Client: The target is the UBC core domain of ubiquitin-conjugating enzyme E2 25 from Caenorhabditis elegans.

Target sequence: TATDRLMKEIRDIHRSEHFKNGIYTFELEKEENLYQWWIKLHKVDEDSPLFEDMKKLKKDHNQDHLLFSFTFNEKFPCDPPFVRVVAPHINQGFVLGGGAICMELLTKQGWSSAYSIESCILQIAATLVKGRARISFDAKHTSTYSMARAQQSFKSLQQIHAKSGWY

Starting minibinder: QKPKLSAKEAFKEIVANFLAAFDGPDNDEAAIMDAIAKMKDAVKRNDDPAYAGKVQKQYEDMKSFLLAELQ

The two are predicted to dock like this:
Amino acid sequence: TATDRLMKEIRDIHRSEHFKNGIYTFELEKEENLYQWWIKLHKVDEDSPLFEDMKKLKKDHNQDHLLFSFTFNEKFPCDPPFVRVVAPHINQGFVLGGGAICMELLTKQGWSSAYSIESCILQIAATLVKGRARISFDAKHTSTYSMARAQQSFKSLQQIHAKSGWY
Amino acid sequence: QKPKLSAKEAFKEIVANFLAAFDGPDNDEAAIMDAIAKMKDAVKRNDDPAYAGKVQKQYEDMKSFLLAELQ
Repeated sequence: TATDRLMKEIRDIHRSEHFKNGIYTFELEKEENLYQWWIKLHKVDEDSPLFEDMKKLKKDHNQDHLLFSFTFNEKFPCDPPFVRVVAPHINQGFVLGGGAICMELLTKQGWSSAYSIESCILQIAATLVKGRARISFDAKHTSTYSMARAQQSFKSLQQIHAKSGWY
Repeated sequence: QKPKLSAKEAFKEIVANFLAAFDGPDNDEAAIMDAIAKMKDAVKRNDDPAYAGKVQKQYEDMKSFLLAELQ
């Protein structure tokens, strides 16, 4: 079941070297709900401008991570997780206006049930750097992304991919 | 003996003890059985009858997963 697979993923994350080394941390959004996770990404490529932005975020806003929401449905692992950036606001890096992330592996077409959630977390980190993501420190961007906006942006992207044959 | 728990606290203790079962080596029977006992204790201490079914269900799912790891 989806619940069984999620418990396996939690076990595997808890034992992983990246989790043990604090590259990312994991929390359930509500302790009773295995289908909604917070992932806190503490570290990306140390040579990237994004990592420099993360140092500023910690210094200026007392936040030592990029916060992601992972939402699973009952078809998991056949369906991918729905992933959005919650905070901070990120420019570029394949992050859409609602915080959804434009990555093929997060689409139904590009997802595989064999992918682990840890691999998703690590690929997101790499994709942000490759996509030249920067943290926005604009005062009007101090709020978190909304779930509704993220869902709308991701839905629009799926329509584009279907029409173009996934370019 | 131990104080009662809100439903939120009971869920939190169940998850924490589930995760603690994985701190040591794979298939550590003693750690798994200890985690199950502590999760069961948290279920017993839940003082919110509206959530008793959900707390019990979470315990049963996590217990079953841990026991399957020993197989």

Consultant: All structures and binding changes here are computed predictions, not measurements.

Client: The first candidate is D26E, where a binder loop aspartate forms a salt bridge with target R15. What happens?

Consultant: Predicted affinity is about the same, so the starting design remains the current lead. Glutamate keeps the bridge and also rests against R15, suggesting that either acid serves.

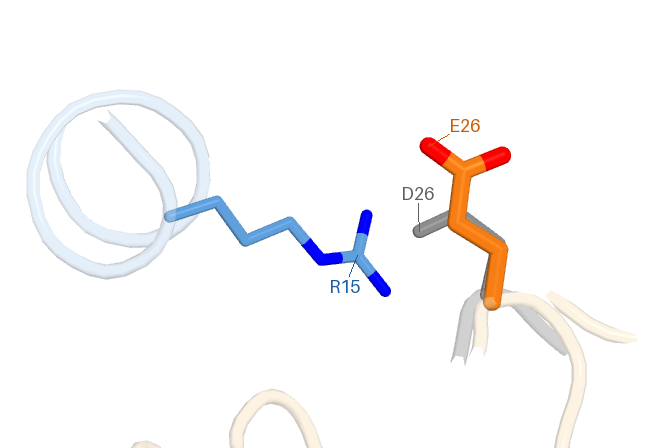
D26E beside target R15, with the old side chain gray, the new one orange and target residues blue. Dashes in these pictures mark polar contacts in a single prediction; a bond that most other predictions lack is treated as absent in the text.

Client: What about N27D, at a loop position with no steady target contact?

Consultant: Predicted affinity hardly moves, and the substitution is dropped. The aspartate finds no lasting partner either.

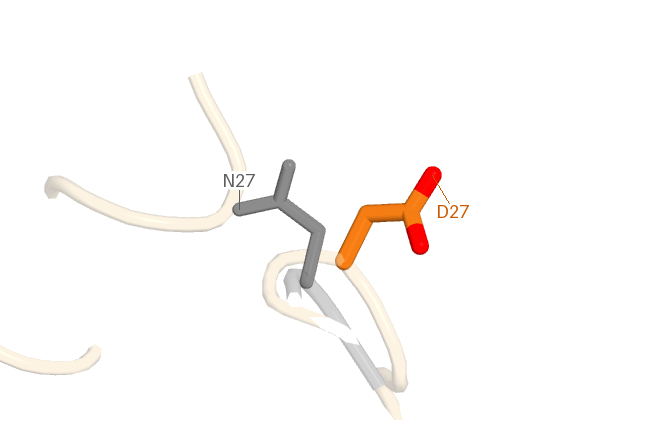
N27D, with no target residue near enough to draw.

Client: In binder helix 1, V15 touches target L28 and E31. What does V15F do?

Consultant: Predicted affinity is higher, and this becomes the current lead. The ring reaches target I10, F26, L28 and L34, while binder M62 gains contact with L34. Phenylalanine probably fills a hydrophobic patch that valine is too small to cover.

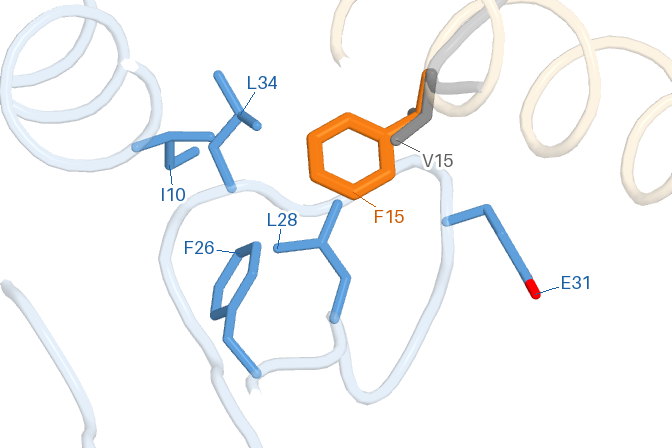
V15F among target I10, F26, L28, E31 and L34.

Client: Next is L19R+F65D+E69W. Binder L19 touches target H14 and makes a backbone hydrogen bond with it, F65 lies against target M7, K8 and R11, and E69 forms a salt bridge with R11.

Consultant: Predicted affinity is far lower, so all three are discarded. The binder cannot be placed reliably, leaving its new contacts unknown. Putting charges at two hydrophobic contacts may be costly, but no single substitution can be blamed.

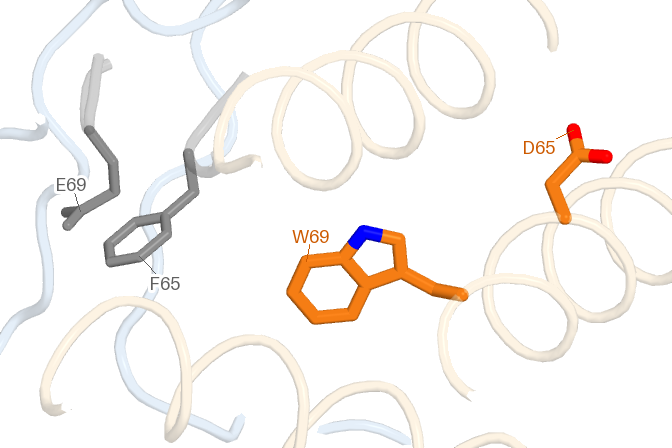
F65D and E69W, with the old binder laid onto the new pose and no target residue near enough to draw.

Client: And D23E, where the binder's aspartate hydrogen-bonds to target H14?

Consultant: Little changes in predicted affinity, and D23 stays. Glutamate holds no steady contact, which suggests that the hydrogen bond contributes little.

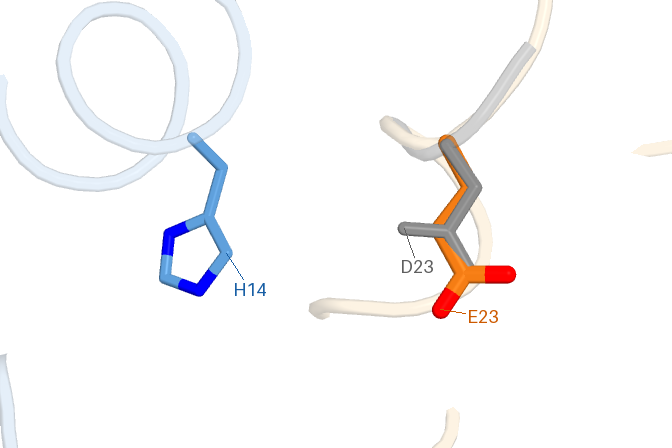
D23E near target H14.

Client: How does K12R+L19V+M62F fare? The old residues touch target E31, H14 and L34, respectively.

Consultant: With slightly higher predicted affinity, all three join V15F in the current lead. Binder R12 adds a salt bridge to target E31, and F62 spans target M7 and L34. V19 still touches target H14, though the hydrogen bonds from binder positions 19 and 23 disappear. Charge pairing and broader hydrophobic contact may outweigh those losses, but the credit cannot be divided.

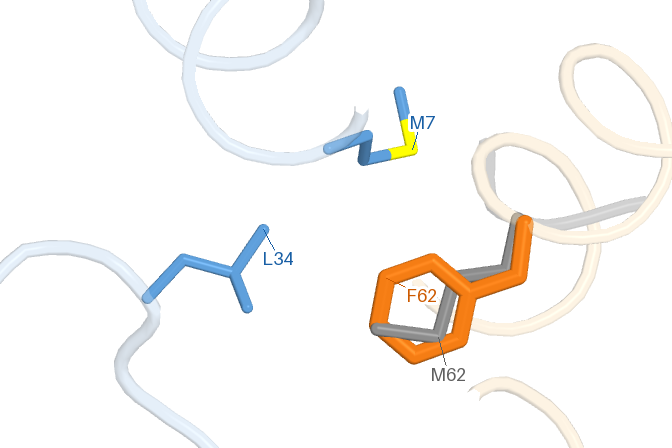
M62F beside target M7 and L34.

Client: In binder helix 3, E69 lies against target R11 and pairs with its charge. What about E69Q?

Consultant: Predicted affinity is essentially level, so E69 is retained. Glutamine still touches R11 and hydrogen-bonds to it, apparently an adequate replacement for the salt bridge.

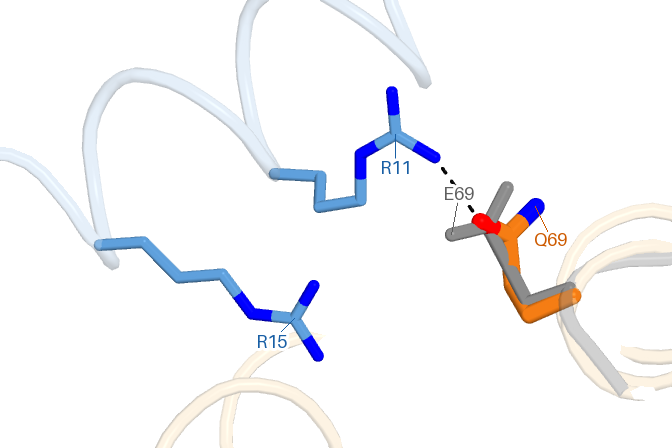
E69Q with target R11 and R15.

Client: F62Y adds a hydroxyl to the binder ring that meets target M7 and L34. Does it matter?

Consultant: It makes no appreciable difference to predicted affinity, and F62 stays. Tyrosine touches the same residues, so the shared ring probably does the work.

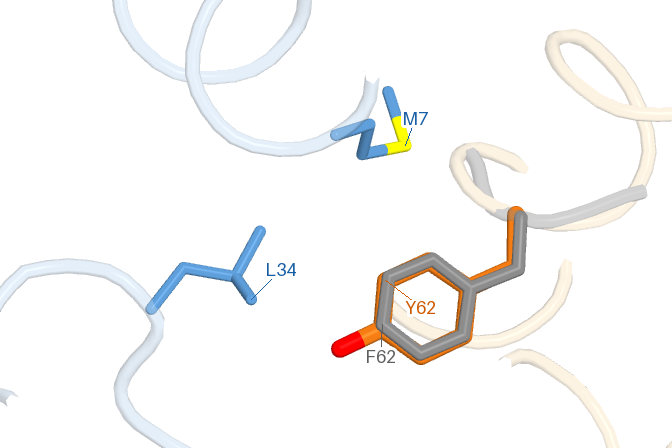
F62Y beside target M7 and L34.

Client: What if E69L replaces the glutamate paired with target R11?

Consultant: That gives slightly lower predicted affinity and is not kept. Leucine touches R11 without a salt bridge, while binder D26 picks one up with R11. Since glutamine is tolerated, this position may mildly prefer a polar partner for the arginine.

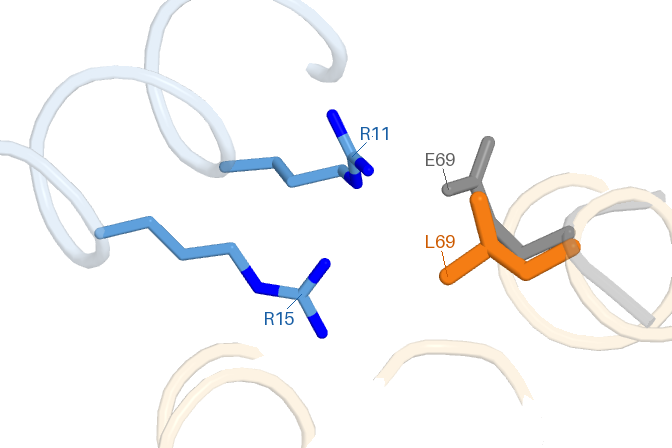
E69L with target R11 and R15.

Client: Binder F11 rests against E31 and E32 in a target loop. How does F11Y do?

Consultant: Predicted affinity is lower, so phenylalanine remains. Tyrosine has the same partners, but elsewhere binder F15 loses target L34 and binder Q58 loses its hydrogen bond to the target E31 backbone. Both losses also accompany E69Q at no evident cost, so the contacts do not explain the drop.

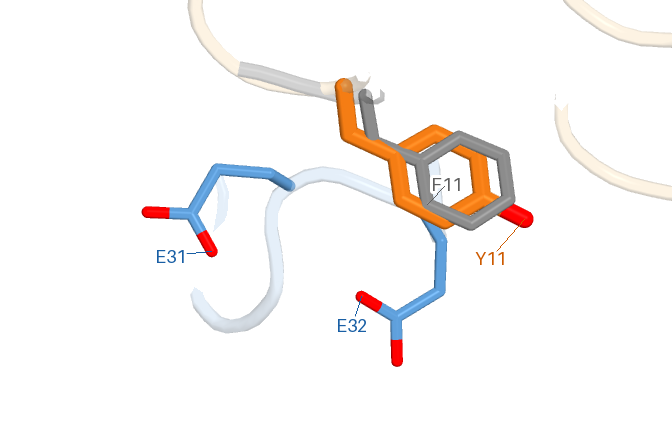
F11Y against target E31 and E32.

Client: Consider S6N+P25D+E69L. In the binder's loops, S6 has no steady partner and P25 only grazes target R15, while E69 has its salt bridge to target R11.

Consultant: Predicted affinity roughly matches that of the current lead, which stands. Binder N6 remains unengaged, D25 only brushes R15, and L69 touches R11. The small penalty of E69L alone does not appear, with no clear reason in the contacts.

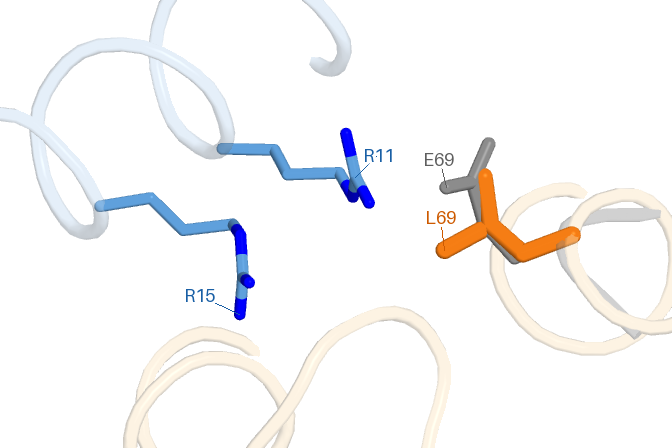
E69L, as part of S6N+P25D+E69L, with target R11 and R15.

Client: What about S64R, at a helix 3 serine with no lasting target contact?

Consultant: Predicted affinity is slightly higher, and S64R enters the current lead. Arginine forms a salt bridge with target D4, and binder Q58 gains a hydrogen bond to the target E32 backbone. The long, positive side chain likely helps by reaching an acid that serine cannot.

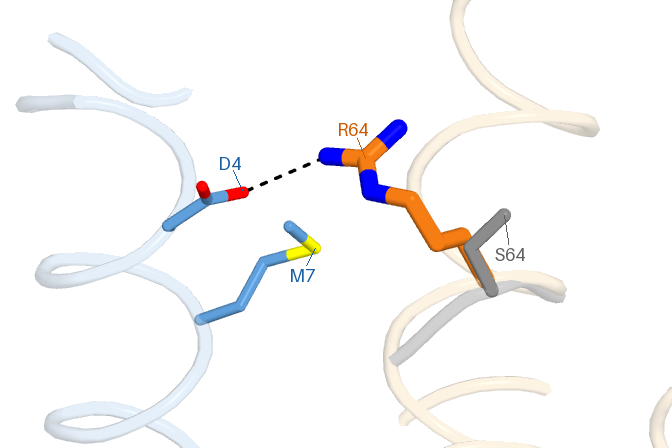
S64R with target D4 and M7.

Client: Now F22E+D26W+D61V. Binder F22 lies against target R11 and R15, D26 touches R15 and pairs with its charge, and D61 touches target M7.

Consultant: This candidate has far lower predicted affinity and is set aside. No dependable binding arrangement emerges. Removing both a ring and a salt bridge beside the target's arginines could be responsible, but the effects are not separated.

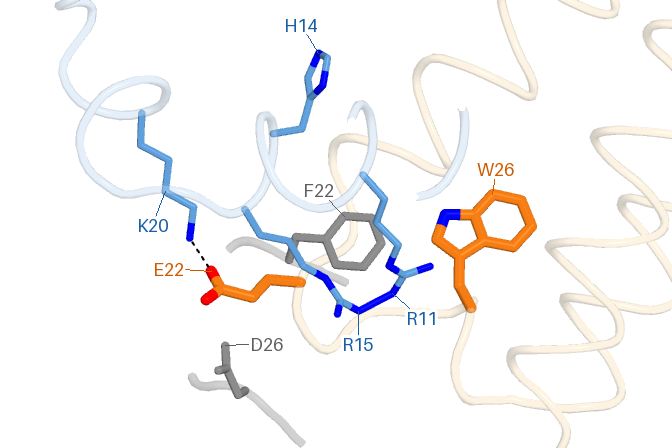
F22E and D26W with target R11, H14, R15 and K20.

Client: Binder Q58 touches target E32 and hydrogen-bonds to its backbone. What follows from Q58F?

Consultant: Predicted affinity holds about steady, and Q58 is kept. Phenylalanine still contacts E32 without the hydrogen bond, suggesting that the bond is dispensable.

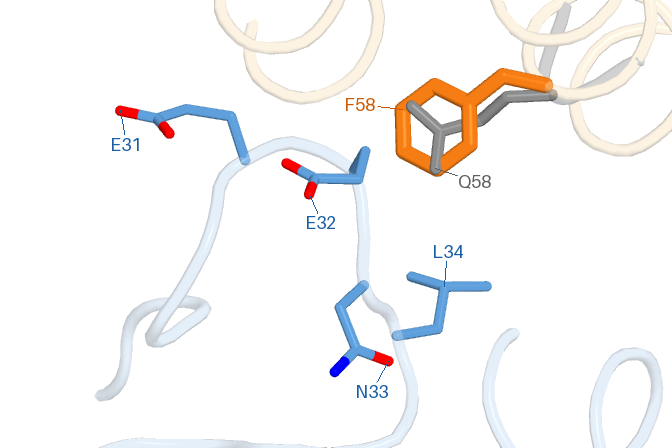
Q58F near target E31, E32, N33 and L34.

Client: And F62V, at the ring lying against target M7 and L34?

Consultant: Predicted affinity is far lower, so F62 remains. Valine scarcely reaches M7 and misses L34, while binder Q58, D61 and F65 also lose contacts. Methionine, phenylalanine and tyrosine are all accommodated here, so the position seems to need a long or bulky hydrophobic side chain.

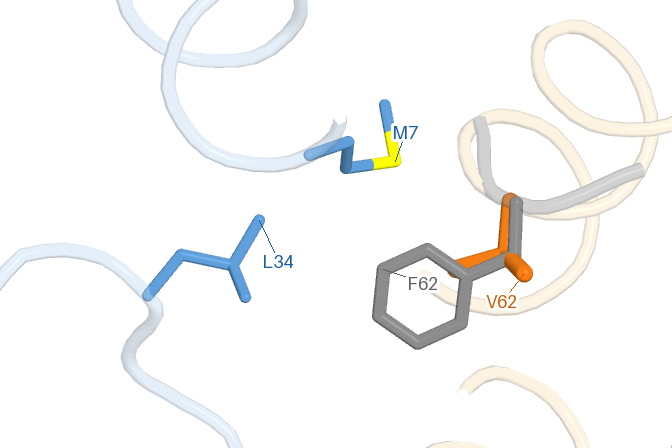
F62V beside target M7 and L34.

Client: Binder F15 contacts target I10, F26, L28 and L34. What does F15L give?

Consultant: Lower predicted affinity, so the current lead is unchanged. Of those partners, leucine keeps only L28. With valine also trailing phenylalanine, this patch appears to reward a broad ring over a smaller aliphatic group.

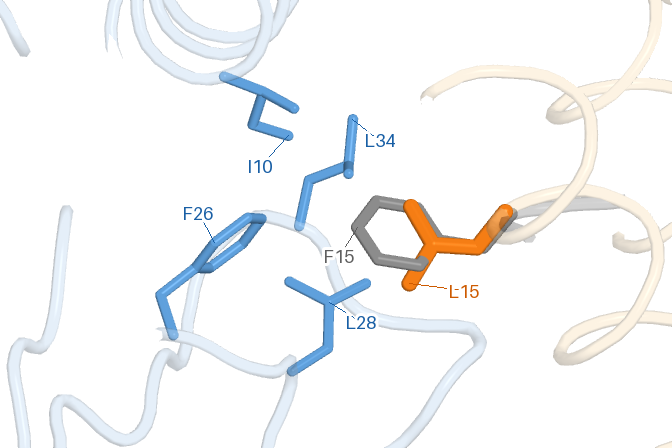
F15L among target I10, F26, L28 and L34.

Client: Which design is best overall?

Consultant: It is K12R+V15F+L19V+M62F+S64R, with far higher predicted affinity than the start and a confidently modelled interface.

Final sequence: QKPKLSAKEAFREIFANFVAAFDGPDNDEAAIMDAIAKMKDAVKRNDDPAYAGKVQKQYEDFKRFLLAELQ

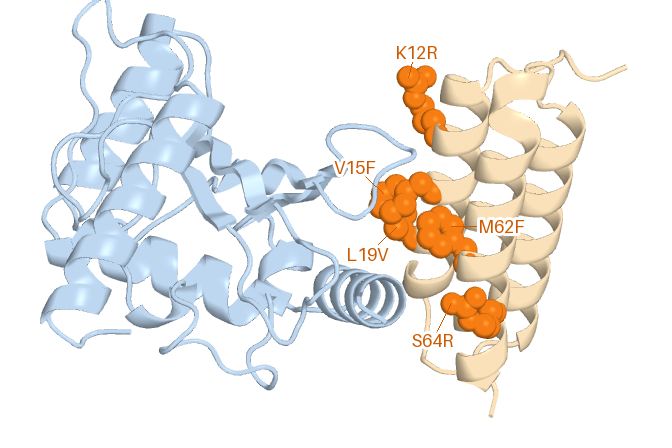
The whole final complex, with the target pale blue, the binder pale orange and side chains that differ from the start as orange spheres.

Client: What does this target want from a binder?

Consultant: The predictions chiefly favor large hydrophobic side chains at two binder positions: phenylalanine at 15, covering target I10, F26, L28 and L34, and phenylalanine or tyrosine at 62, against target M7 and L34.

Around that core, they favor complementary charges. Binder R64 with target D4 brings a slight gain, while binder R12 with target E31 is supported only as part of a combination. Either acid at binder position 26 suits target R15, and glutamate or glutamine at 69 suits target R11. Binder positions 23, 27 and 58 tolerate the substitutions tried.

The predictions argue against shrinking binder positions 15 or 62, or putting tyrosine at 11. They also favor keeping binder F22 and F65 against the target helix, though the evidence there comes only from combined substitutions.